Scientist: The target is a polymerase nucleotidyl transferase domain-containing protein from Cyanophyceae, and the binder is a nanobody. Residues are numbered straight along each chain.
Target sequence: MRKLDALKLVKSHQEELQKLGVKSLNLFGSVARDQANSQSDVDILVELDESIGFFDFFRIKHYLEDLFQCPVDLGTVDALKEHLRQPILEEAIHVF
Starting nanobody: QVQLVESGGGLVQAGDSLRLSCAASGRTSSIENMAWFRQAPGKEREFVAAISLSDGETYYADSVRGRFTISKDNAKNTVNLRMNSLKSEDTAIYYCAAPLGGGAYGGRFWEGLAYWGQGTQVTVSS

The predicted pose of the binder on its target:
Amino acid sequence: MRKLDALKLVKSHQEELQKLGVKSLNLFGSVARDQANSQSDVDILVELDESIGFFDFFRIKHYLEDLFQCPVDLGTVDALKEHLRQPILEEAIHVF
Amino acid sequence: QVQLVESGGGLVQAGDSLRLSCAASGRTSSIENMAWFRQAPGKEREFVAAISLSDGETYYADSVRGRFTISKDNAKNTVNLRMNSLKSEDTAIYYCAAPLGGGAYGGRFWEGLAYWGQGTQVTVSS
Repeated sequence: MRKLDALKLVKSHQEELQKLGVKSLNLFGSVARDQANSQSDVDILVELDESIGFFDFFRIKHYLEDLFQCPVDLGTVDALKEHLRQPILEEAIHVF
Repeated sequence: QVQLVESGGGLVQAGDSLRLSCAASGRTSSIENMAWFRQAPGKEREFVAAISLSDGETYYADSVRGRFTISKDNAKNTVNLRMNSLKSEDTAIYYCAAPLGGGAYGGRFWEGLAYWGQGTQVTVSS
């Protein structure tokens, strides 16, 4: 998926994502670098409302996978492996 | 602190059933959910199933849906995984977990925050 297409999809569904508990969303990985091919996952960082629990996380992931029609690798900053945190944050593209 | 101890692993043949148990002890009042993950040799750890300890809501990975059943026994502070119609692809170390947040666990990027058991081996021969 092209970077601009991913940005458009997420932005056009911002209100629904916010209702699901997403406070902010960044793209990272090959989509953010505009280097993705048809086999690439969409790598996503989110900030979630404090009320969002373990099961709500899966609902958000499935919503995004349905939106993109491809696998989504979803997580939060505090879930990142420590050595990956700074490099990923430096490449991340803020959507909302 | 919370301690998780898995049991029930073993060697079985394809098509067999097996039941795993996870016993939780310690400060268990802070645990809202329990889950099973697995890791096959040379692969990243992957999610298998989860259960809400409060309302019993369950969620399954697509690869096990319809074959595996997660359940809880609140009186014993245990969670069980009944595995039916086992396949060679189910061979892995199975880990019990008590996730601490709504983040991701495993794969290329994610460590996640959870209490983990030490794992129990399940081997499915053809």
Every structure here, and every shift in binding, is a computed prediction that no experiment has tested. First mutation: Tyr59Asn, in the second binding loop, CDR2. What happens?

Colleague: It makes next to no difference in the prediction, so the parent sequence stays as it is. The binder's Tyr59 lies against the target's Phe55, Phe58 and His62, and also hydrogen-bonds to His62. Asn59 still reaches the two phenylalanines but loses His62. Perhaps the contact with His62 adds little to the modelled binding.

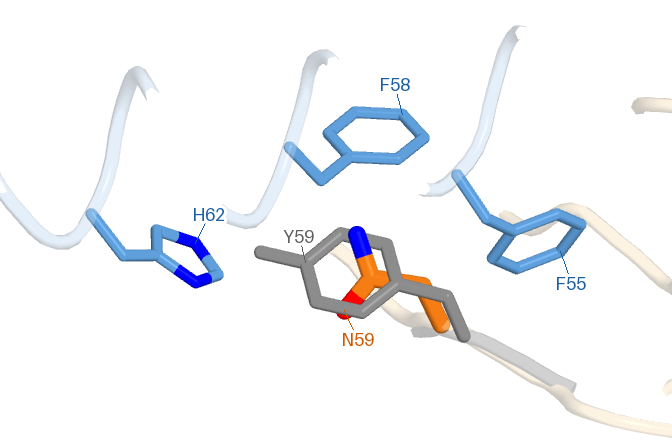
Tyr59Asn beside the target's Phe55, Phe58 and His62, with the old side chain in gray, the new one in orange and the target's residues in blue. Only one of the repeated predictions is pictured each time, with dashes for its possible hydrogen bonds; some don't hold up in repeat predictions, and the text doesn't count them.

Scientist: Next, two mutations together: Ser52Arg in CDR2 and Gly102Ser in CDR3, the third binding loop.

Colleague: The pair comes out ahead in the prediction, and both mutations are carried forward. Ser52 touches the target's Phe55, and Arg52 keeps that contact, although its positive charge now sits near the target's Arg59. Gly102 only grazes Gly53 and Phe54; Ser102 makes similarly light contact with Leu48, Phe54 and Phe57. These contacts don't really explain the gain, and nothing here separates the two mutations.

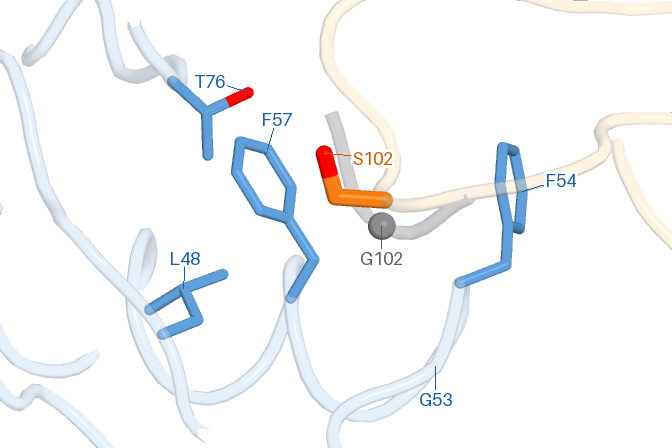
Gly102Ser, with the target's Leu48, Gly53, Phe54, Phe57 and Thr76.

Scientist: Now the first loop, CDR1: Glu32Lys, which turns a negative side chain positive.

Colleague: That is expected to hurt, so Glu32 stays. Neither the glutamate nor the lysine holds a steady contact with the target, so the contacts offer no explanation. A reversed charge can matter at a distance, but that is only a possibility here.

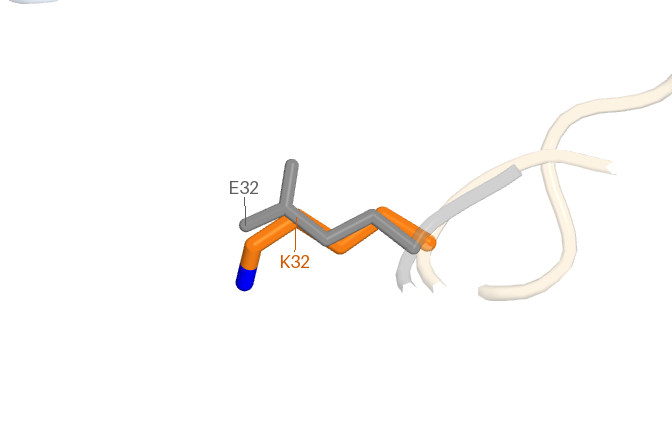
Glu32Lys, with no target residue close enough to be drawn.

Scientist: Another charge reversal, this time in CDR3: Glu111Arg.

Colleague: This one falls behind the parent sequence in the prediction and is not kept. Glu111 pairs backbone to backbone with the target's Ala79 and rests on Lys81. Arg111 keeps both contacts, reaches Leu80, and its side chain hydrogen-bonds to the backbone of Asp78. The likely cost is charge: an acid beside Lys81 gives way to a base that also sits near Arg85.

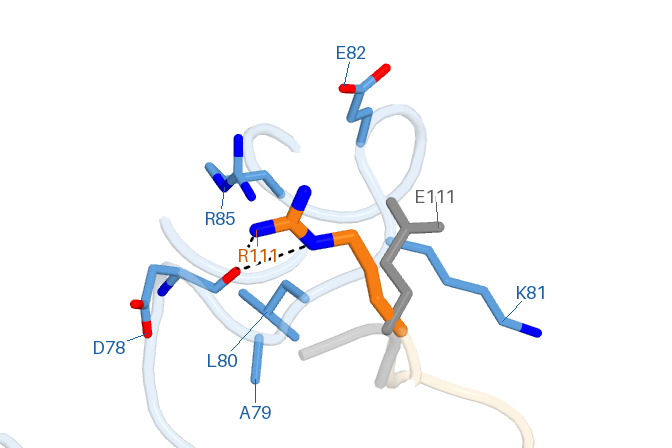
Glu111Arg among the target's Asp78, Ala79, Leu80, Lys81, Glu82 and Arg85.

Scientist: What about three at once: Asn33Met in CDR1, Tyr59Leu in CDR2 and Trp110Ser in CDR3?

Colleague: The trio is expected to hurt badly, and the parent sequence stands. Met33 still covers Phe54 and Phe55, while Leu59 trades Phe55 for Arg59 and loses the hydrogen bond to His62. The most visible change is at 110. Trp110 spans the target's Phe28, Leu45, Asp73, Leu74, Gly75, Ala79 and Leu80 and hydrogen-bonds to Asp73, whereas Ser110 has no steady contact. The nanobody also settles in a different pose. Losing so large an aromatic surface probably contributes, though the three mutations aren't separated.

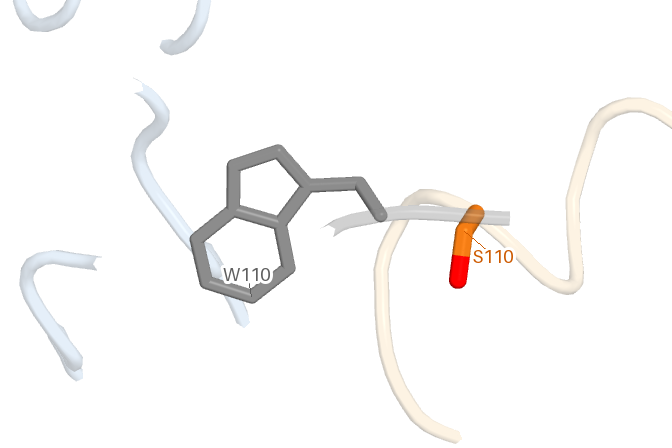
Trp110Ser, with the old binder laid onto the new pose and no target residue close enough to be drawn.

Scientist: Staying in CDR3, take Gly103Ile, Phe109Arg and Glu111Arg together.

Colleague: Far behind in the prediction, so none is kept. Yet contacts are gained: Ile103 reaches Phe57, Gly75 and Ala79, where Gly103 only brushed Phe57. Arg109 forms salt bridges with the target's Asp43 and Asp73, but gives up Phe109's contact with Ile88. Arg111 again lies near Arg85. The new salt bridges apparently don't repay what the three changes cost together.

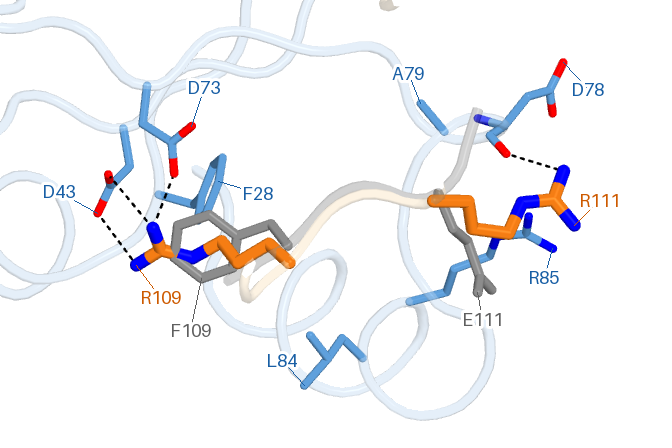
Phe109Arg and Glu111Arg, with the target's Phe28, Asp43, Asp73, Asp78, Ala79, Leu84 and Arg85.

Scientist: And the same two arginines, Phe109Arg and Glu111Arg, with Gly103 left alone?

Colleague: Still a large predicted loss, and the parent sequence is unchanged. Arg109 makes the same two salt bridges and keeps its backbone pairing with Lys81. Glu111Arg alone is only plainly worse, so the deeper drop points to Phe109Arg. My inference is that this partly greasy pocket, lined by Phe28 and Ile88, suits an aromatic ring better than a charged chain, even with two aspartates nearby.

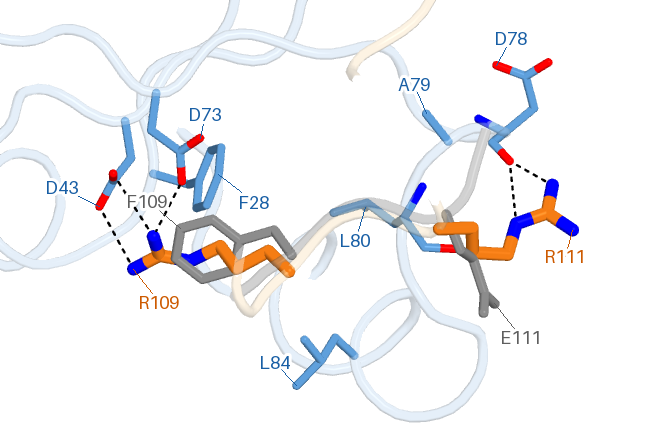
Phe109Arg and Glu111Arg, with the target's Phe28, Asp43, Asp73, Asp78, Ala79, Leu80 and Leu84.

Scientist: Back to CDR2 for a subtle mutation: Glu57Asp, the same charge on a shorter side chain.

Colleague: It is expected to hurt, so Glu57 remains. The glutamate lies on the target's Phe55 and forms a salt bridge with Arg59. The aspartate grazes Phe55 and has no salt bridge, probably because it is one carbon shorter.

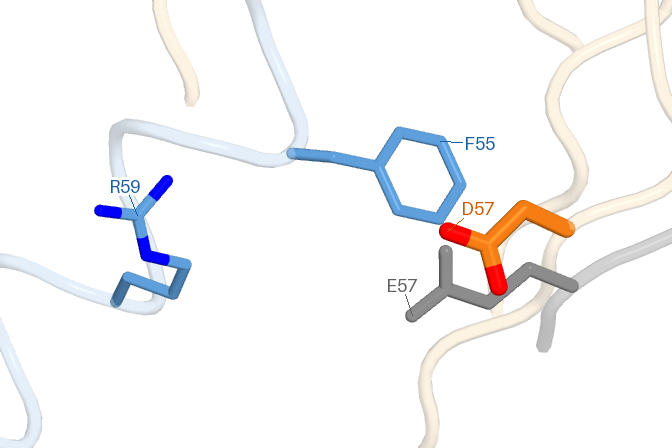
Glu57Asp beside the target's Phe55 and Arg59.

Scientist: Then Gly103Ile by itself?

Colleague: On its own it comes out far behind in the prediction, and Gly103 is retained. Ile103 gains contact with the target's Phe57 and Gly75, and the binder's Ala35 and Ala104 now touch Phe54. Tyr105, however, loses its place on Phe54. The bulky side chain probably disturbs a tightly fitted part of the loop, so extra contact doesn't mean better predicted binding.

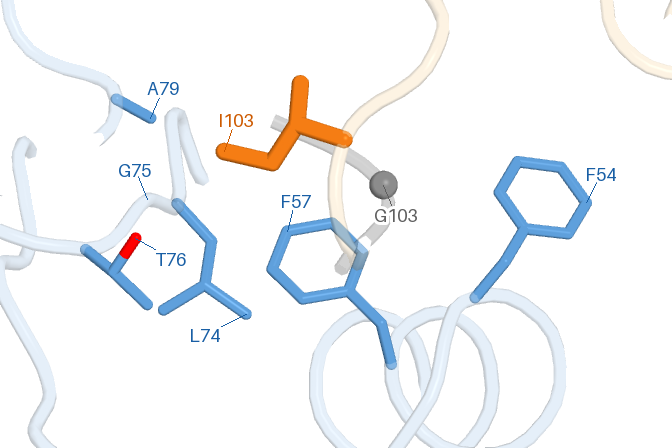
Gly103Ile, with the target's Phe54, Phe57, Leu74, Gly75, Thr76 and Ala79.

Scientist: What if Asn33Asp in CDR1 joins Glu57Asp in CDR2?

Colleague: The pair is expected to hurt, and neither mutation is carried forward. Asp33 keeps Phe54, swaps Phe55 for Gly53, and its side chain hydrogen-bonds to the backbone of Phe54 and Phe55. Asp57 touches Phe55 but again lacks the salt bridge with Arg59. Since Glu57Asp is unfavorable alone, it may account for the loss; the effect of Asn33Asp remains open.

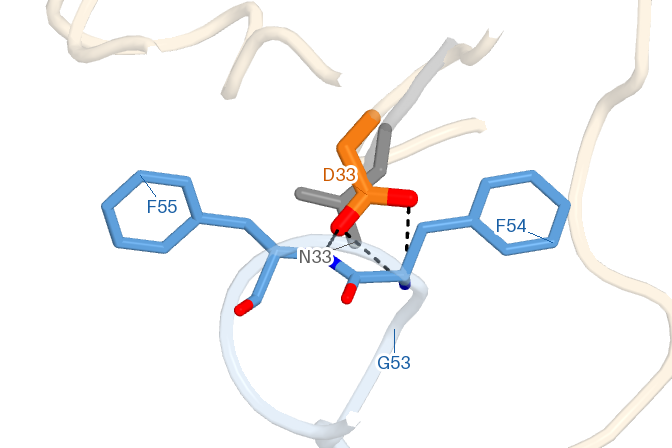
Asn33Asp, with the old binder laid onto the new pose and the target's Gly53, Phe54 and Phe55.

Scientist: Next come Tyr105Phe and Gly112Asp, both in CDR3.

Colleague: Together they come out behind in the prediction, so the parent sequence holds. Phe105 keeps Tyr105's contact with the target's Phe54 and adds Phe58. Gly112 sits lightly near Ala79, and Asp112 has no steady contact. Elsewhere, Arg108 loses its backbone hydrogen bond to Lys81. Phe105 lacks tyrosine's hydroxyl and Asp112 brings a new charge; either could matter, and this round can't say which.

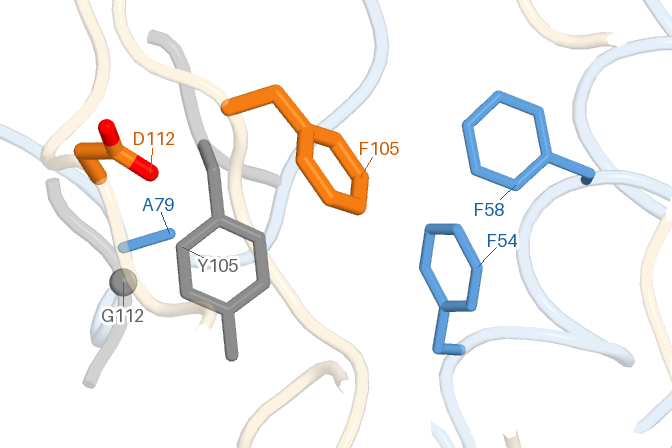
Tyr105Phe and Gly112Asp, with the target's Phe54, Phe58 and Ala79.

Scientist: How does Glu32Lys fare alongside Gly103Ile?

Colleague: That combination is expected to hurt badly, and it isn't kept. Lys32 again finds no steady contact. Ile103 touches Phe54 and Phe57 and even pairs backbone to backbone with the target's Thr76, but Gly107 loses its backbone hydrogen bond to Lys81. Gly103Ile alone already gives a large predicted loss, so bulk at 103 is the likely main problem.

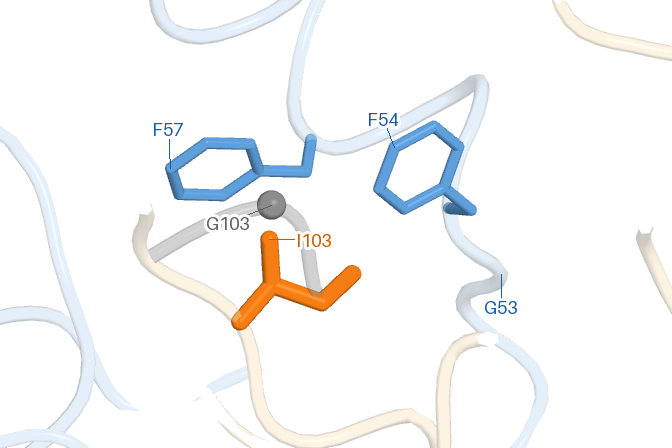
Gly103Ile, with the target's Gly53, Phe54 and Phe57.

Scientist: Now a trio: Asn33Asp in CDR1, with Ala104Gly and Glu111Arg in CDR3.

Colleague: This set comes out ahead in the prediction, and all three mutations join the parent sequence. Asp33 hydrogen-bonds to the backbone of Phe54 and Phe55, which may help. Gly104 loosens Ala104's contact with Phe57 but lies near Leu74, Gly75 and Ala79. Arg111 bonds to the backbone of Asp78, still close to Arg85. The binder's Ala35 and Phe37 gain contact with Phe54, while Glu57 loses its salt bridge with Arg59. Glu111Arg is unfavorable alone, so its value seems to depend on its company; no single mutation earns the credit.

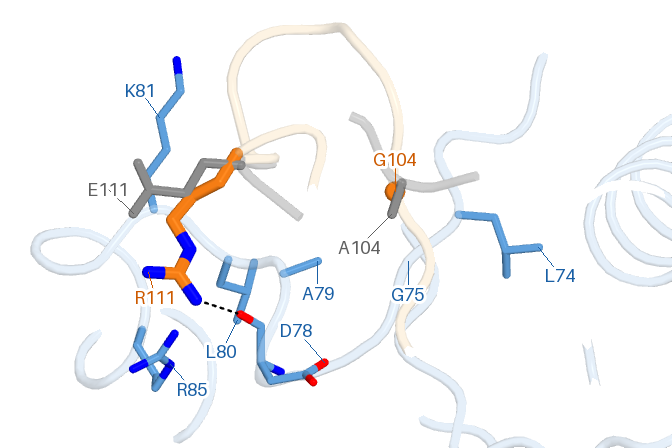
Glu111Arg and Ala104Gly, with the target's Leu74, Gly75, Asp78, Ala79, Leu80, Lys81 and Arg85.

Scientist: From that parent sequence, consider Ala97Lys, Ser102Gly and Phe109Ile, all in CDR3.

Colleague: The prediction puts them far behind, so all three are dropped. The model can't place this variant reliably, which leaves no new contacts to interpret. In the parent sequence, Ala97 sits on the target's Phe54, Ser102 lies lightly near Thr76, Asp78 and Ala79, and Phe109 fills the space by Phe28, Asp43, Asp73 and Ile88. A charged lysine against Phe54 and the loss of an aromatic ring are both plausible causes, but they aren't separated.

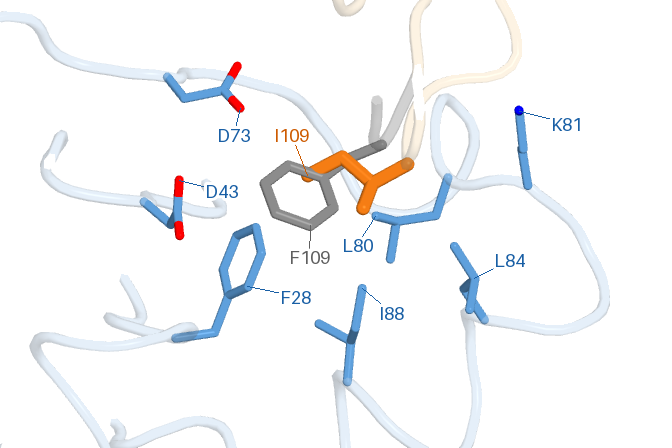
Phe109Ile, with the target's Phe28, Asp43, Asp73, Leu80, Lys81, Leu84 and Ile88.

Scientist: A single small mutation in CDR3, then: Gly107Ser.

Colleague: It is expected to help, and Ser107 is carried forward. Gly107 only skims the target's Lys81, whereas Ser107 hydrogen-bonds to it through its backbone. Arg108 gives up its own backbone bond to Lys81, so the contacts amount to an exchange and don't clearly explain the gain. Serine is less flexible than glycine, which may steady the loop.

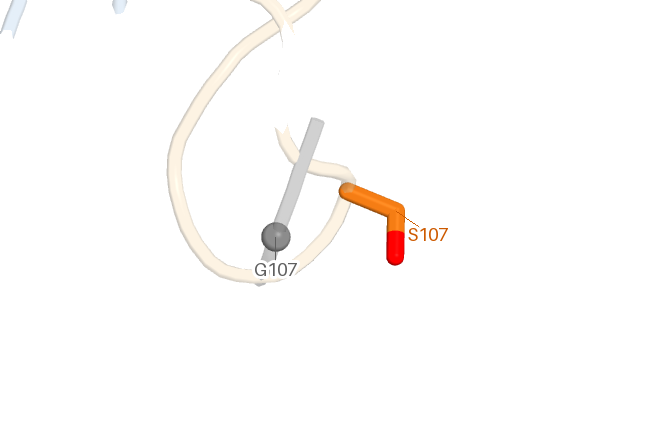
Gly107Ser, with no target residue close enough to be drawn.

Scientist: Two neighbors in CDR3 next: Trp110Phe and Arg111Tyr.

Colleague: A large loss is predicted, and both parent residues stay. Phe110 touches all the target residues that Trp110 does, but loses the hydrogen bond to Asp73. Tyr111 keeps the backbone pairing with Ala79 and the contacts with Leu80 and Lys81, but not the bond to Asp78's backbone. Gly103 also loses its backbone pairing with Thr76. The lost polar contacts probably matter, though the shares of the two mutations are unknown.

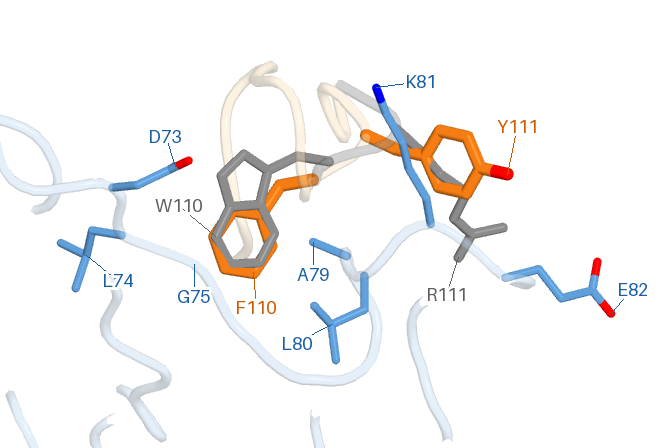
Trp110Phe and Arg111Tyr, with the target's Asp73, Leu74, Gly75, Ala79, Leu80, Lys81 and Glu82.

Scientist: And Ala35Lys in CDR1 with Phe109Tyr in CDR3?

Colleague: Far behind again in the prediction, so neither is kept. No dependable pose emerges, and the new contacts can't be read. Ala35 normally rests on the target's Phe54, where a long, charged lysine looks a poor match. Tyr109 would add a hydroxyl in the pocket Phe109 fills. Either could be responsible.

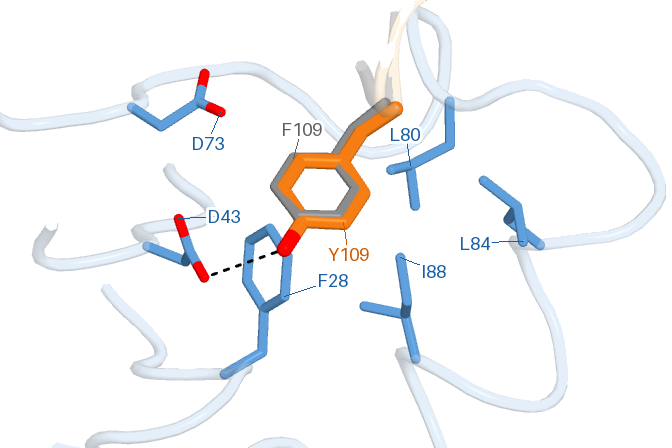
Phe109Tyr, with the target's Phe28, Asp43, Asp73, Leu80, Leu84 and Ile88.

Scientist: What do Gly104Pro and Tyr105His do together in CDR3?

Colleague: They are expected to hurt badly, and the parent sequence stays. Pro104 touches Phe57, but His105 has no steady contact, where Tyr105 covers Phe54, Phe57 and Phe58. Gly103 loses its backbone bonds to Thr76, and a new salt bridge between the binder's Arg108 and the target's Asp73 doesn't make up for it. Rigid proline and the loss of tyrosine's contacts may both contribute.

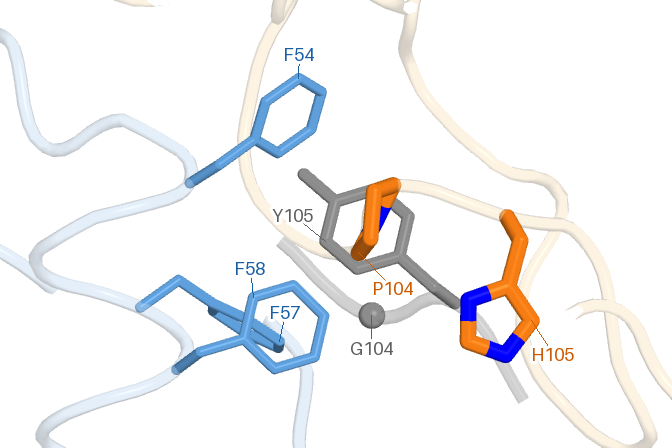
Gly104Pro and Tyr105His, with the old binder laid onto the new pose and the target's Phe54, Phe57 and Phe58.

Scientist: So which sequence is the overall best?

Colleague: The one carrying Asn33Asp, Ser52Arg, Gly102Ser, Ala104Gly, Gly107Ser and Glu111Arg, which is predicted to be far better than the start.
Final nanobody: QVQLVESGGGLVQAGDSLRLSCAASGRTSSIEDMAWFRQAPGKEREFVAAIRLSDGETYYADSVRGRFTISKDNAKNTVNLRMNSLKSEDTAIYYCAAPLGSGGYGSRFWRGLAYWGQGTQVTVSS

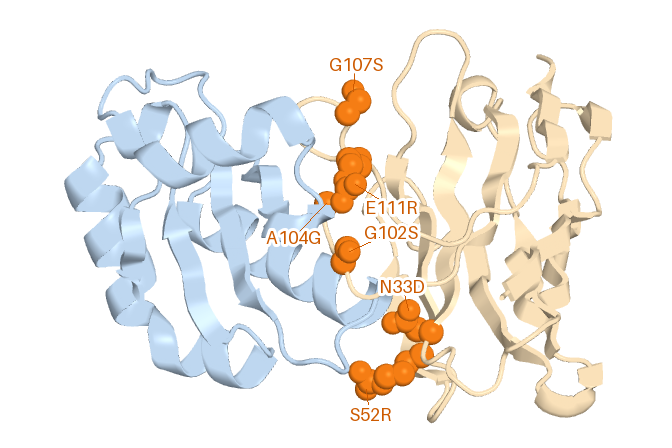
The whole final complex, with the target in pale blue, the binder in pale orange and the side chains that differ from the start as orange spheres.

Scientist: What does this target want from a binder?

Colleague: The predictions favor two anchors. One covers the target's helix at Phe54, Phe55, Phe57 and Phe58. Small Ala35 and Ala97 and aromatic Tyr105 fit there; the rounds that replace them all lose, though always with other mutations present. Asp33 adds polar bonds to the helix backbone, but it appears in both a losing and a winning set. Glu57 is better than aspartate, even though its salt bridge with Arg59 is absent from the final model. Position 59 tolerates asparagine.

The other anchor is CDR3 against the strands and the loop around Lys81. Here the predictions favor Phe109 near Phe28 and Ile88, and Trp110, which combines broad contact with a hydrogen bond to Asp73. Arginine, isoleucine and tyrosine at 109, and serine and phenylalanine at 110, all appear in heavily losing rounds. Keep Gly103 free of bulk, and favor Ser107. Arg111 looks useful only in the right company, since it loses when introduced alone.

Avoid reversing Glu32's charge, and don't count contacts or salt bridges as gains in themselves: several losing variants have new ones.